# Mutating an antibody Fv against a bacterial Amphi-Trp domain-containing protein

The target, an Amphi-Trp domain-containing protein: MDLVKLEDKQTLSREDAAAHLRAIADELASGNDFRIERDGLRFVAKVPATVRLKVELEVEDDETELEIELTW

The starting Fv, numbered sequentially along each chain: VH: QVQLVQSGAEVKKPGSSVKVSCKASGYTFTDYDIHWVRQAPGQGLEWIGYIDPEDGETEYNQNFKDKATITADESTNTAYMELSSLRSEDTAFYFCARDLGVLQYWGQGTTVTVSS VL: DIQLTQSPSSLSASVGDRVTMSCKSSQSLYFEQMDIYFLAWYQQKPGKAPKLLIYWADRLQSGVPSRFSGSGSGTDFTLTISSLQPEDIATYYCHQIRSLSTFGGGTKLEIK

In silico complex, binder last:
């Protein structure tokens, strides 16, 4: 049961997807809180010094998925 | 622009059921929960429940668990609330609202009148 | 269950007055991961859907006049109108979604 769920779903070229991921990585590396604005609402997630990173590749008959997940 | 448009007013007899619709537009329907809220004439706001349209997960106010059933249809971007075994005390305005940490956008409301 | 108690239940004031109303929660509405309180204030005029004024205790919703403000923390919250206008006649509700969803009983505001 989610208190807040912010989703951003796009179909992008692989190069644009890479640029998006790099921007997210730069924000995390800055040491600042993670900030998102949606519908005029300003969301802030406090990111601690240590996070758990999961990278998972799932291959199925009709879909391949690369999942990148950060939790804390 | 985000819009929630509800179905029209309903007049029902006791013991029957009613299904109110809430059609969403201007955003990705599955990204946000939809809540239902009741307001009896001259009374305050009372939360009924919500649905996550992505997986159909629902939660209900305990007082409505045997009264209301909330569903969503992804193909038409529409949420529904069905009220069963209607009684005169179910006469009220019913609102849907979109949740993203706050109920920011509301439908216009649907009057349900239960009378003999 | 989280209960919200609003006071006063009704309030009468003159144009230009500073108006305050209270919402008290039976449990803390604090969410540490975002450092916010899941408390909102709504204005409702007869025959209309509620209109969001303040979200997360003290954030002004876009398009809402700056005479409206919210404050408070933990379990005690206040809505303030700094200079009451004729169009502010309405009923005001507080609302929480920290745990399920609960509305306060409302404060009915009238203009003298």
């Amino acid at each position: 049961m989610d208190l807040v769920k912010l989703e951003d779903k796009q179909t992008l070229s692989r190069e644009d997807a890479a640029a998006h991921l790099r921007a997210i990585a730069d924000e995390l590396a800055s040491g600042n809180d993670f900030r998102i604005e949606r519908d005029g609402l300003r969301f802030v997630a406090k990111v601690p010094a240590t996070v758990r990173l999961k990278v998972e590749l799932e291959v199925e008959d009709d879909e391949t998925e690369l999942e990148i997940e950060l939790t804390w | 622009q985000v819009q929630l448009v509800q179905s029209g007013a309903e007049v029902k007899k006791p013991g029957s059921s009613v299904k109110v619709s809430c059609k969403a537009s201007g955003y990705t329907f599955t990204d946000y929960d939809i809540h239902w809220v009741r307001q009896a004439p001259g009374q305050g706001l009372e939360w009924i429940g919500y649905i996550d349209p992505e997986d159909g997960e629902t939660e209900y106010n305990q007082n409505f668990k045997d009264k209301a059933t909330i569903t969503a249809d992804e193909s038409t971007n529409t949420a529904y609330m069905e009220l069963s075994s209607l009684r005169s005390e179910d006469t009220a305005f019913y609102f849907c609202a979109r949740d993203l940490g706050v109920l920011q956008y509301w439908g216009q409301g649907t009057t349900v009148t239960v009378s003999s | 269950d989280i209960q919200l108690t609003q006071s006063p239940s009704s309030l009468s004031a003159s144009v230009g007055d500073r108006v305050t109303m209270s919402c008290k929660s039976s449990q803390s509405l604090y969410f540490e991961q975002m450092d916010i309180y899941f408390l909102a204030w709504y204005q409702q005029k007869p025959g209309k859907a509620p209109k969001l004024l303040i979200y997360w205790a003290d954030r002004l919703q876009s398009g809402v006049p700056s005479r409206f403000s919210g404050s408070g923390s933990g379990t005690d919250f206040t809505l303030t109108i700094s200079s009451l206008q004729p169009e502010d006649i309405a009923t005001y509700y507080c609302h929480q979604i920290r745990s399920l969803s609960t509305f306060g009983g409302g404060t009915k505001l009238e203009i003298k």

Every structure and binding outcome here is computed, not measured.

## Design 1: heavy T30W, light M34V, light R59K

Problem: The starting Fv has no reliable pose, so its contacts are unknown. Are heavy T30W, light M34V and light R59K together gain-of-affinity mutations?

Solution: No, predicted affinity is about unchanged. The pose stays uncertain, and the start remains the running best.

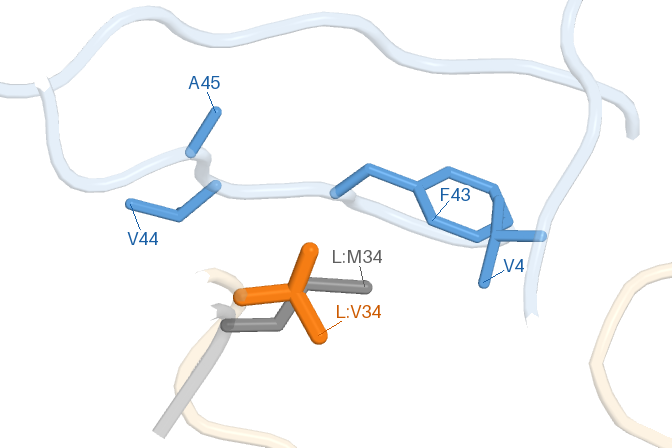
Light M34V with target V4, F43, V44 and A45 (old side chain gray, new orange, target blue). The close-ups each come from a single predicted structure, whose polar contacts are dashed; the text follows the consensus of the predictions, so the two can differ.

## Design 2: light I36V, light L100P

Problem: Do light I36V in CDR-L1 and light L100P in CDR-L3 confer improved recognition of the target?

Solution: No; predicted recognition is essentially unaffected. No dependable pose emerges, and neither mutation is kept.

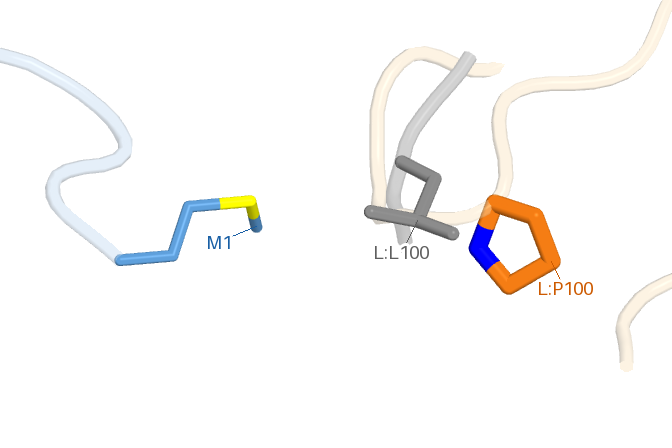
Light L100P with target M1.

## Design 3: heavy R98S, light Y55M

Problem: Determine whether combining heavy R98S in CDR-H3 with light Y55M in the framework retains, exceeds or falls short of the running best's binding.

Solution: Predicted binding falls short, and both are dropped. There are no trustworthy contacts to explain why.

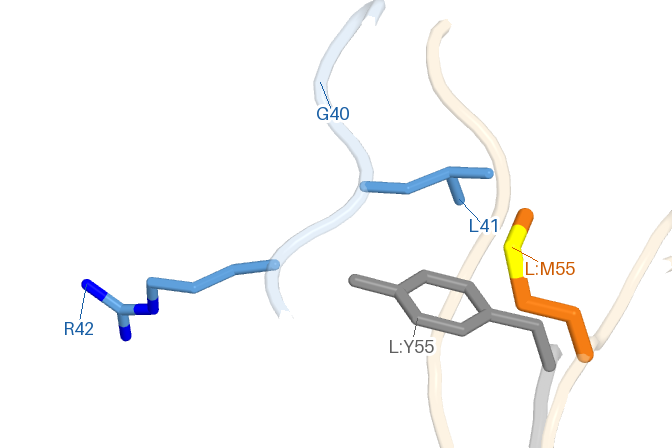
Light Y55M with target G40, L41 and R42.

## Design 4: heavy R98Y, heavy L100Q, light E32D

Problem: Do heavy R98Y and L100Q in CDR-H3, with light E32D in CDR-L1, make this a better binder?

Solution: No, a worse one in the prediction. The unsettled pose offers no explanation, and the start stands.

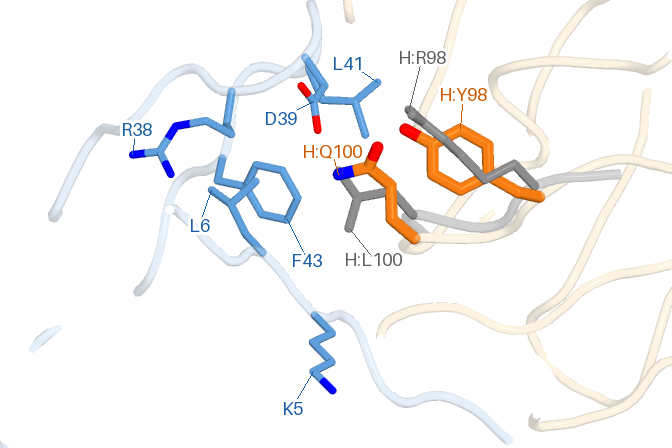
Heavy L100Q and R98Y with target L6, R38, D39, L41 and F43.

## Design 5: light F31L

Problem: Light F31L replaces an aromatic ring in CDR-L1, its contacts unknown, with a smaller, branched side chain. Should it go into affinity maturation?

Solution: Yes; it seems to boost predicted binding and gives a new running best. The Fv now takes a credible pose, with light L31 against target L3. Leucine may fit this hydrophobic neighbor more easily than a rigid ring does.

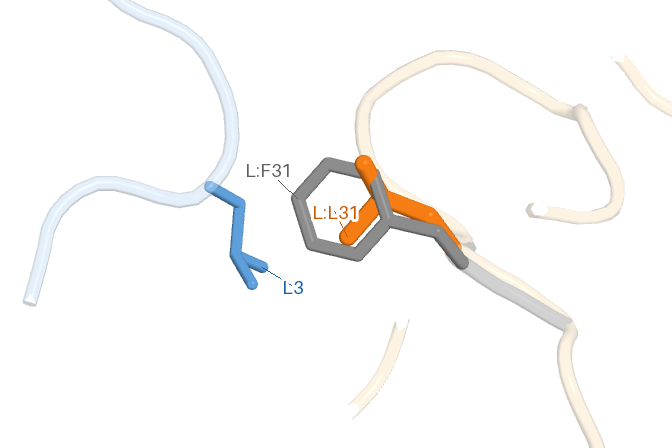
Light F31L with target L3.

## Design 6: heavy D33Y, light F38M, light R59D

Problem: Heavy D33 (CDR-H1) has no lasting contact, light F38 (CDR-L1) rests on target L3 and V4, and light R59 (CDR-L2) hydrogen-bonds to target R42's backbone. With heavy D33Y, light F38M and light R59D, does the Fv bind less or more avidly?

Solution: About equally avidly, as modelled, so none is kept. Heavy Y33 lies against target M1 and D2, hydrogen-bonding to the latter's backbone. Salt bridges join light D59 to target R42 and heavy D31 to target K9, while light M38 keeps target L3 but loses V4. New contacts alone do not guarantee improvement.

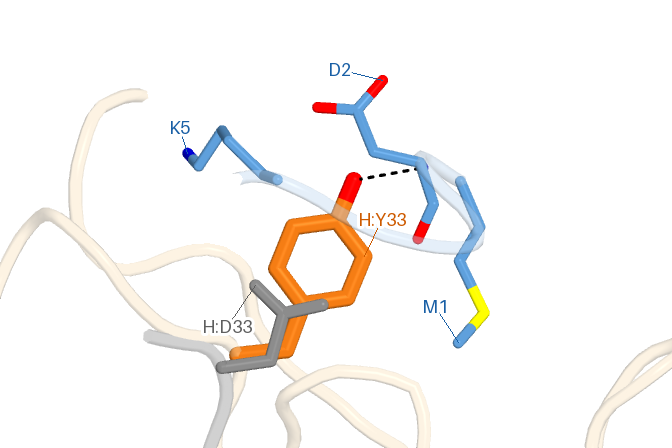
Heavy D33Y with target M1, D2 and K5.

## Design 7: heavy R98Y, heavy G101Y, light Q33F

Problem: Heavy R98 forms a salt bridge with target D39, heavy G101 grazes target L3 and V4, and light Q33 shares a backbone-to-backbone hydrogen bond with target K46. Are heavy R98Y, heavy G101Y and light Q33F a gain-of-affinity combination?

Solution: No, they sharply reduce predicted affinity and are discarded. The pose becomes unreliable. Losing the charge pair or crowding the glycine's space could be responsible.

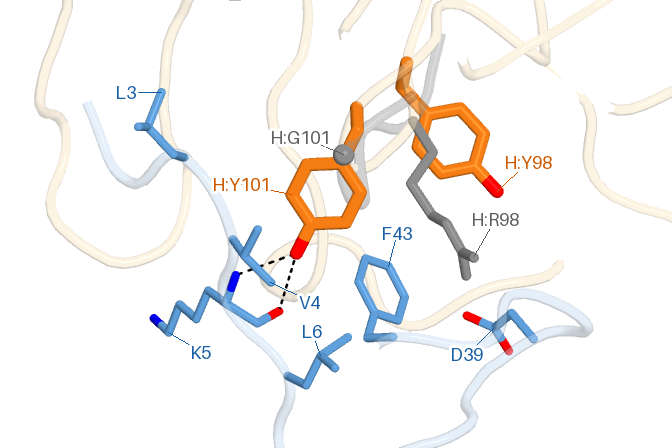
Heavy G101Y and R98Y with target L3, V4, D39 and F43.

## Design 8: heavy E59H, heavy L100R

Problem: Heavy E59 (CDR-H2) brushes target M1, while heavy L100 nestles against target L6, R38 and F43. Do heavy E59H and L100R improve recognition?

Solution: No, predicted recognition worsens greatly, and neither is kept. No convincing pose survives. Arginine plausibly suits this greasy patch poorly, especially beside positive target R38, though its effect is not isolated.

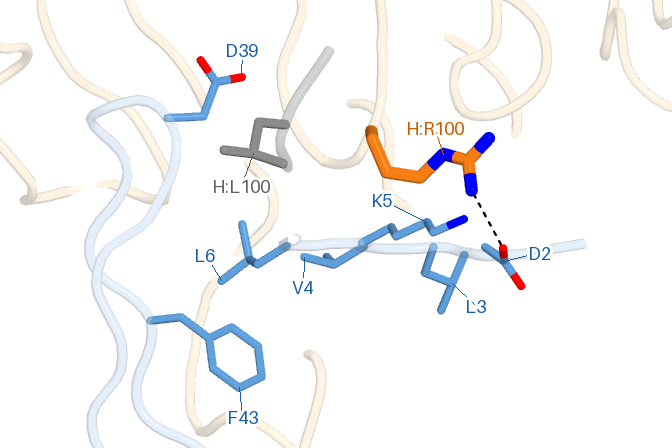
Heavy L100R with target residues including K5, L6, D39 and F43.

## Design 9: heavy R98F, heavy L100Y

Problem: Heavy R98F and L100Y put rings in place of the arginine paired with target D39 and the leucine against target L6, R38 and F43. Determine how binding compares with the running best.

Solution: It falls short in the prediction, so both are dropped. The pose is again uncertain, perhaps because phenylalanine cannot form the salt bridge and tyrosine needs more room than leucine.

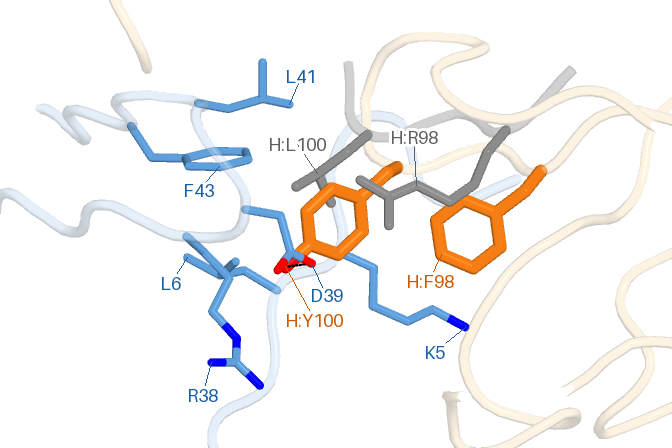
Heavy L100Y and R98F with target L6, R38, D39, L41 and F43.

## Design 10: heavy D33Y, light R59D, light I97K

Problem: Heavy D33 lacks a stable partner, light R59 hydrogen-bonds to target R42's backbone, and light I97 (CDR-L3) skims target L3. Do heavy D33Y, light R59D and light I97K make a better binder?

Solution: Yes, they are predicted to, and all enter the running best. Heavy Y33 again meets target M1 and D2 with its backbone hydrogen bond, and light D59 pairs with target R42. Light K97 touches target M1 and hydrogen-bonds to target L3's backbone.

Elsewhere, heavy D31, H35 and Y105 gain contacts with target K9, M1 and D39, respectively. Heavy D52 escapes the like charge of target D2, while heavy Y32 loses its hydrogen bond to target D39. Comparison with design 6 suggests the lysine helps, although that design also carries light F38M.

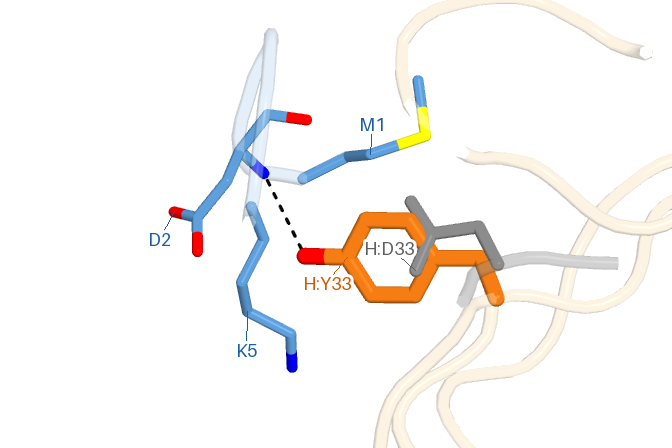
Heavy D33Y with target M1, D2 and K5.

## Design 11: heavy D31S, light R98Y

Problem: Heavy D31 (CDR-H1) forms a salt bridge with target K9 but presses against negatively charged target E7. Light R98 (CDR-L3) hardly reaches target L3. Should heavy D31S and light R98Y go into affinity maturation?

Solution: Yes; they seem to strengthen computed binding, and both carry forward. Heavy S31 touches and hydrogen-bonds to target E7, while light Y98 only grazes target L3. Heavy L100 and V102 lose their packing against target R38 and L41, respectively. Trading repulsion for a hydrogen bond may outweigh the lost salt bridge, but neither mutation is tested alone.

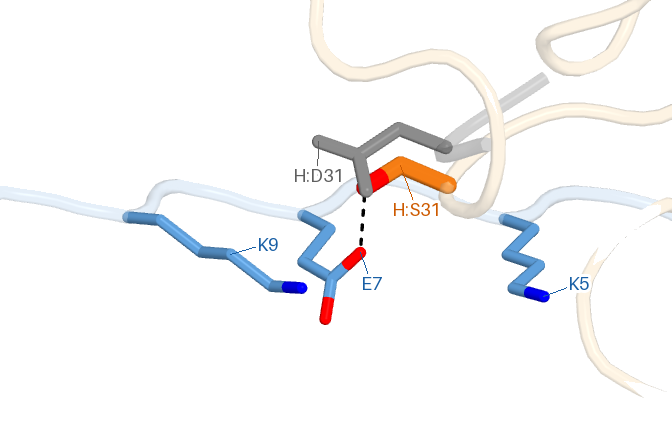
Heavy D31S with target K5, E7 and K9.

## Design 12: light A57H, light L100G, light S101V

Problem: Light A57 (CDR-L2) and S101 (CDR-L3) have no persistent contacts, and light L100 just brushes target M1. May I ask whether the light A57H, L100G and S101V variant binds less or more avidly than the running best?

Solution: More avidly, by prediction, and it becomes the running best. Light V101 now brushes target M1, while light H57 and G100 hold no steady contact. These sparse contacts do not explain the gain.

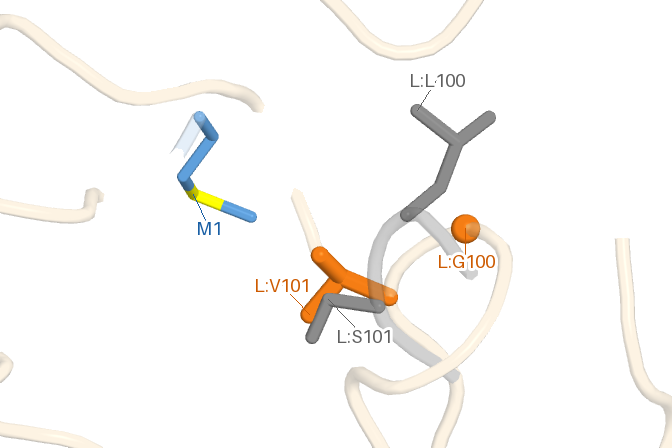
Light L100G and S101V with target M1.

## Design 13: light F38R, light H57A, light S99Y

Problem: Light F38 covers target L3 and V4, whereas light H57 and S99 lack regular partners on the target. Do light F38R, H57A and S99Y bring a gain of affinity?

Solution: No, they reduce modelled affinity and are set aside. Light R38 touches target L3 and hydrogen-bonds to its backbone but loses target V4; light A57 and Y99 make no lasting contact. Placing a charge against hydrophobic residues may be costly, though reverting light H57 could also matter.

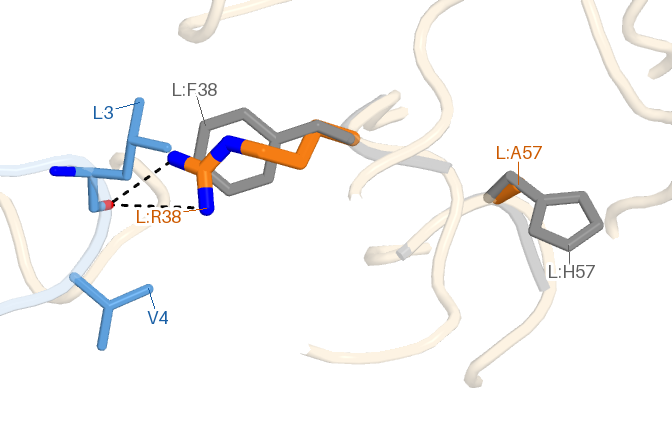
Light F38R and H57A with target L3 and V4.

## Design 14: heavy D55N

Problem: Heavy D55 in CDR-H2 has no consistent target contact. Does heavy D55N confer improved recognition?

Solution: No; computed recognition is about the same, and the running best stands. The asparagine is equally unengaged, suggesting that this charge matters little.

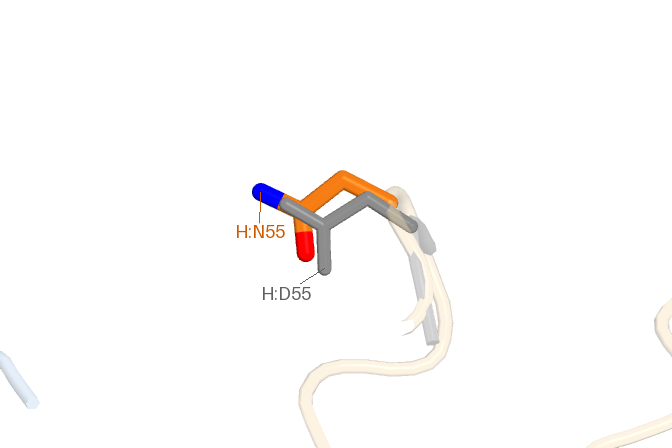
Heavy D55N, with no target residue near enough to draw.

## Design 15: heavy D55N, light F38M

Problem: Heavy D55 sits clear of the target, and light F38 lies against target L3 and V4. Determine whether heavy D55N with light F38M retains, exceeds or falls short of the running best's binding.

Solution: It roughly retains it in the prediction, and neither mutation is adopted. Light M38 packs only against target L3. Since arginine also loses target V4, that loss alone probably does not explain design 13.

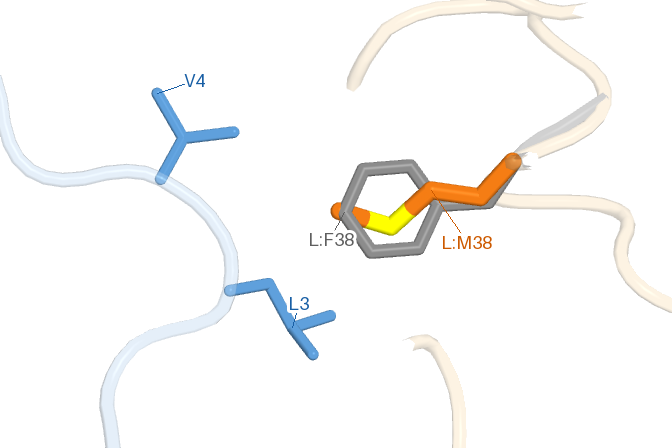
Light F38M with target L3 and V4.

## Design 16: light Y55H, light S62T

Problem: Framework residue light Y55 leans on target L41 and hydrogen-bonds to target R42's backbone. Light S62 (CDR-L2) skims target G40. Do light Y55H and S62T make a better binder?

Solution: No, a worse one is predicted, so both are dropped. The same contacts persist, leaving the decline unexplained, although histidine's smaller, more polar ring might cover target L41 less well.

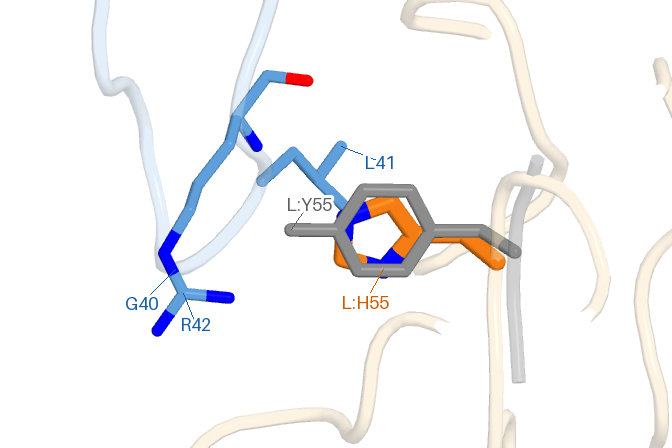
Light Y55H with target G40, L41 and R42.

## Design 17: heavy S31N, light L31V, light K97N

Problem: Heavy S31 touches and hydrogen-bonds to target E7. Light L31 rests on target L3, whose backbone hydrogen-bonds to light K97. Should heavy S31N, light L31V and light K97N go into affinity maturation?

Solution: No; they seem to undermine predicted binding severely. Heavy N31 and light V31 keep their packing partners, but light N97 merely grazes target M1 and L3, and both hydrogen bonds vanish. Heavy L100 also loses target L41, and light M34 loses target F43 and V44. The missing bonds may loosen the wider interface, though no single mutation can be blamed.

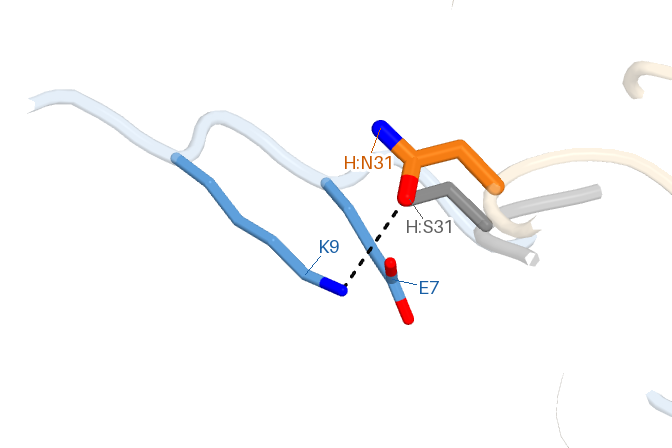
Heavy S31N with target E7 and K9.

## What does this target want from a binder?

Design 12 is the overall best: VH: QVQLVQSGAEVKKPGSSVKVSCKASGYTFTSYYIHWVRQAPGQGLEWIGYIDPEDGETEYNQNFKDKATITADESTNTAYMELSSLRSEDTAFYFCARDLGVLQYWGQGTTVTVSS VL: DIQLTQSPSSLSASVGDRVTMSCKSSQSLYLEQMDIYFLAWYQQKPGKAPKLLIYWHDDLQSGVPSRFSGSGSGTDFTLTISSLQPEDIATYYCHQKYSGVTFGGGTKLEIK

It carries heavy D31S and D33Y, plus light F31L, A57H, R59D, I97K, R98Y, L100G and S101V. Its predicted binding is far better than the start's, with moderate confidence in the interface.

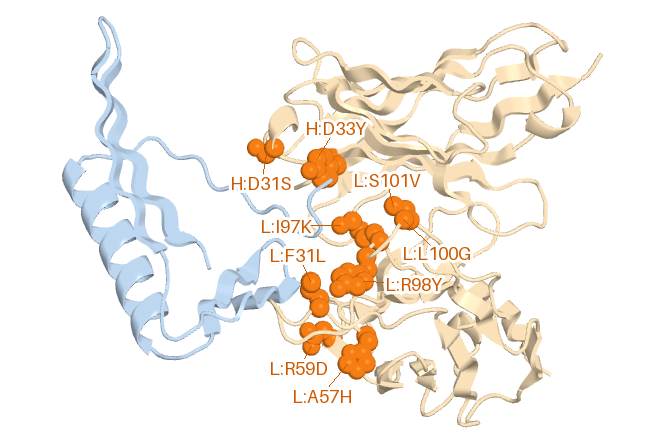
The final complex, with the target pale blue, the binder pale orange and side chains that differ from the start as orange spheres.

At the target's N-terminal loop, the predictions favor hydrophobic packing combined with backbone hydrogen bonds. Light L31, F38 and Y98 surround target L3, with methionine tolerated at light 38, while light K97 and heavy Y33 bond to the backbone of target L3 and D2, respectively. Along the target's strands, they favor leucine at heavy 100, methionine at light 34 and aromatic light Y55 and W56 over the patch formed by target L41 and F43.

Around these patches, they favor complementary polar groups: heavy R98 opposite target D39, light D59 opposite target R42, heavy D52 and E54 opposite target K5, and small, neutral heavy S31 beside target E7.

They disfavor replacing heavy R98, heavy L100 or light Y55, putting arginine at light 38, and shortening light K97, though each warning comes from designs with several mutations.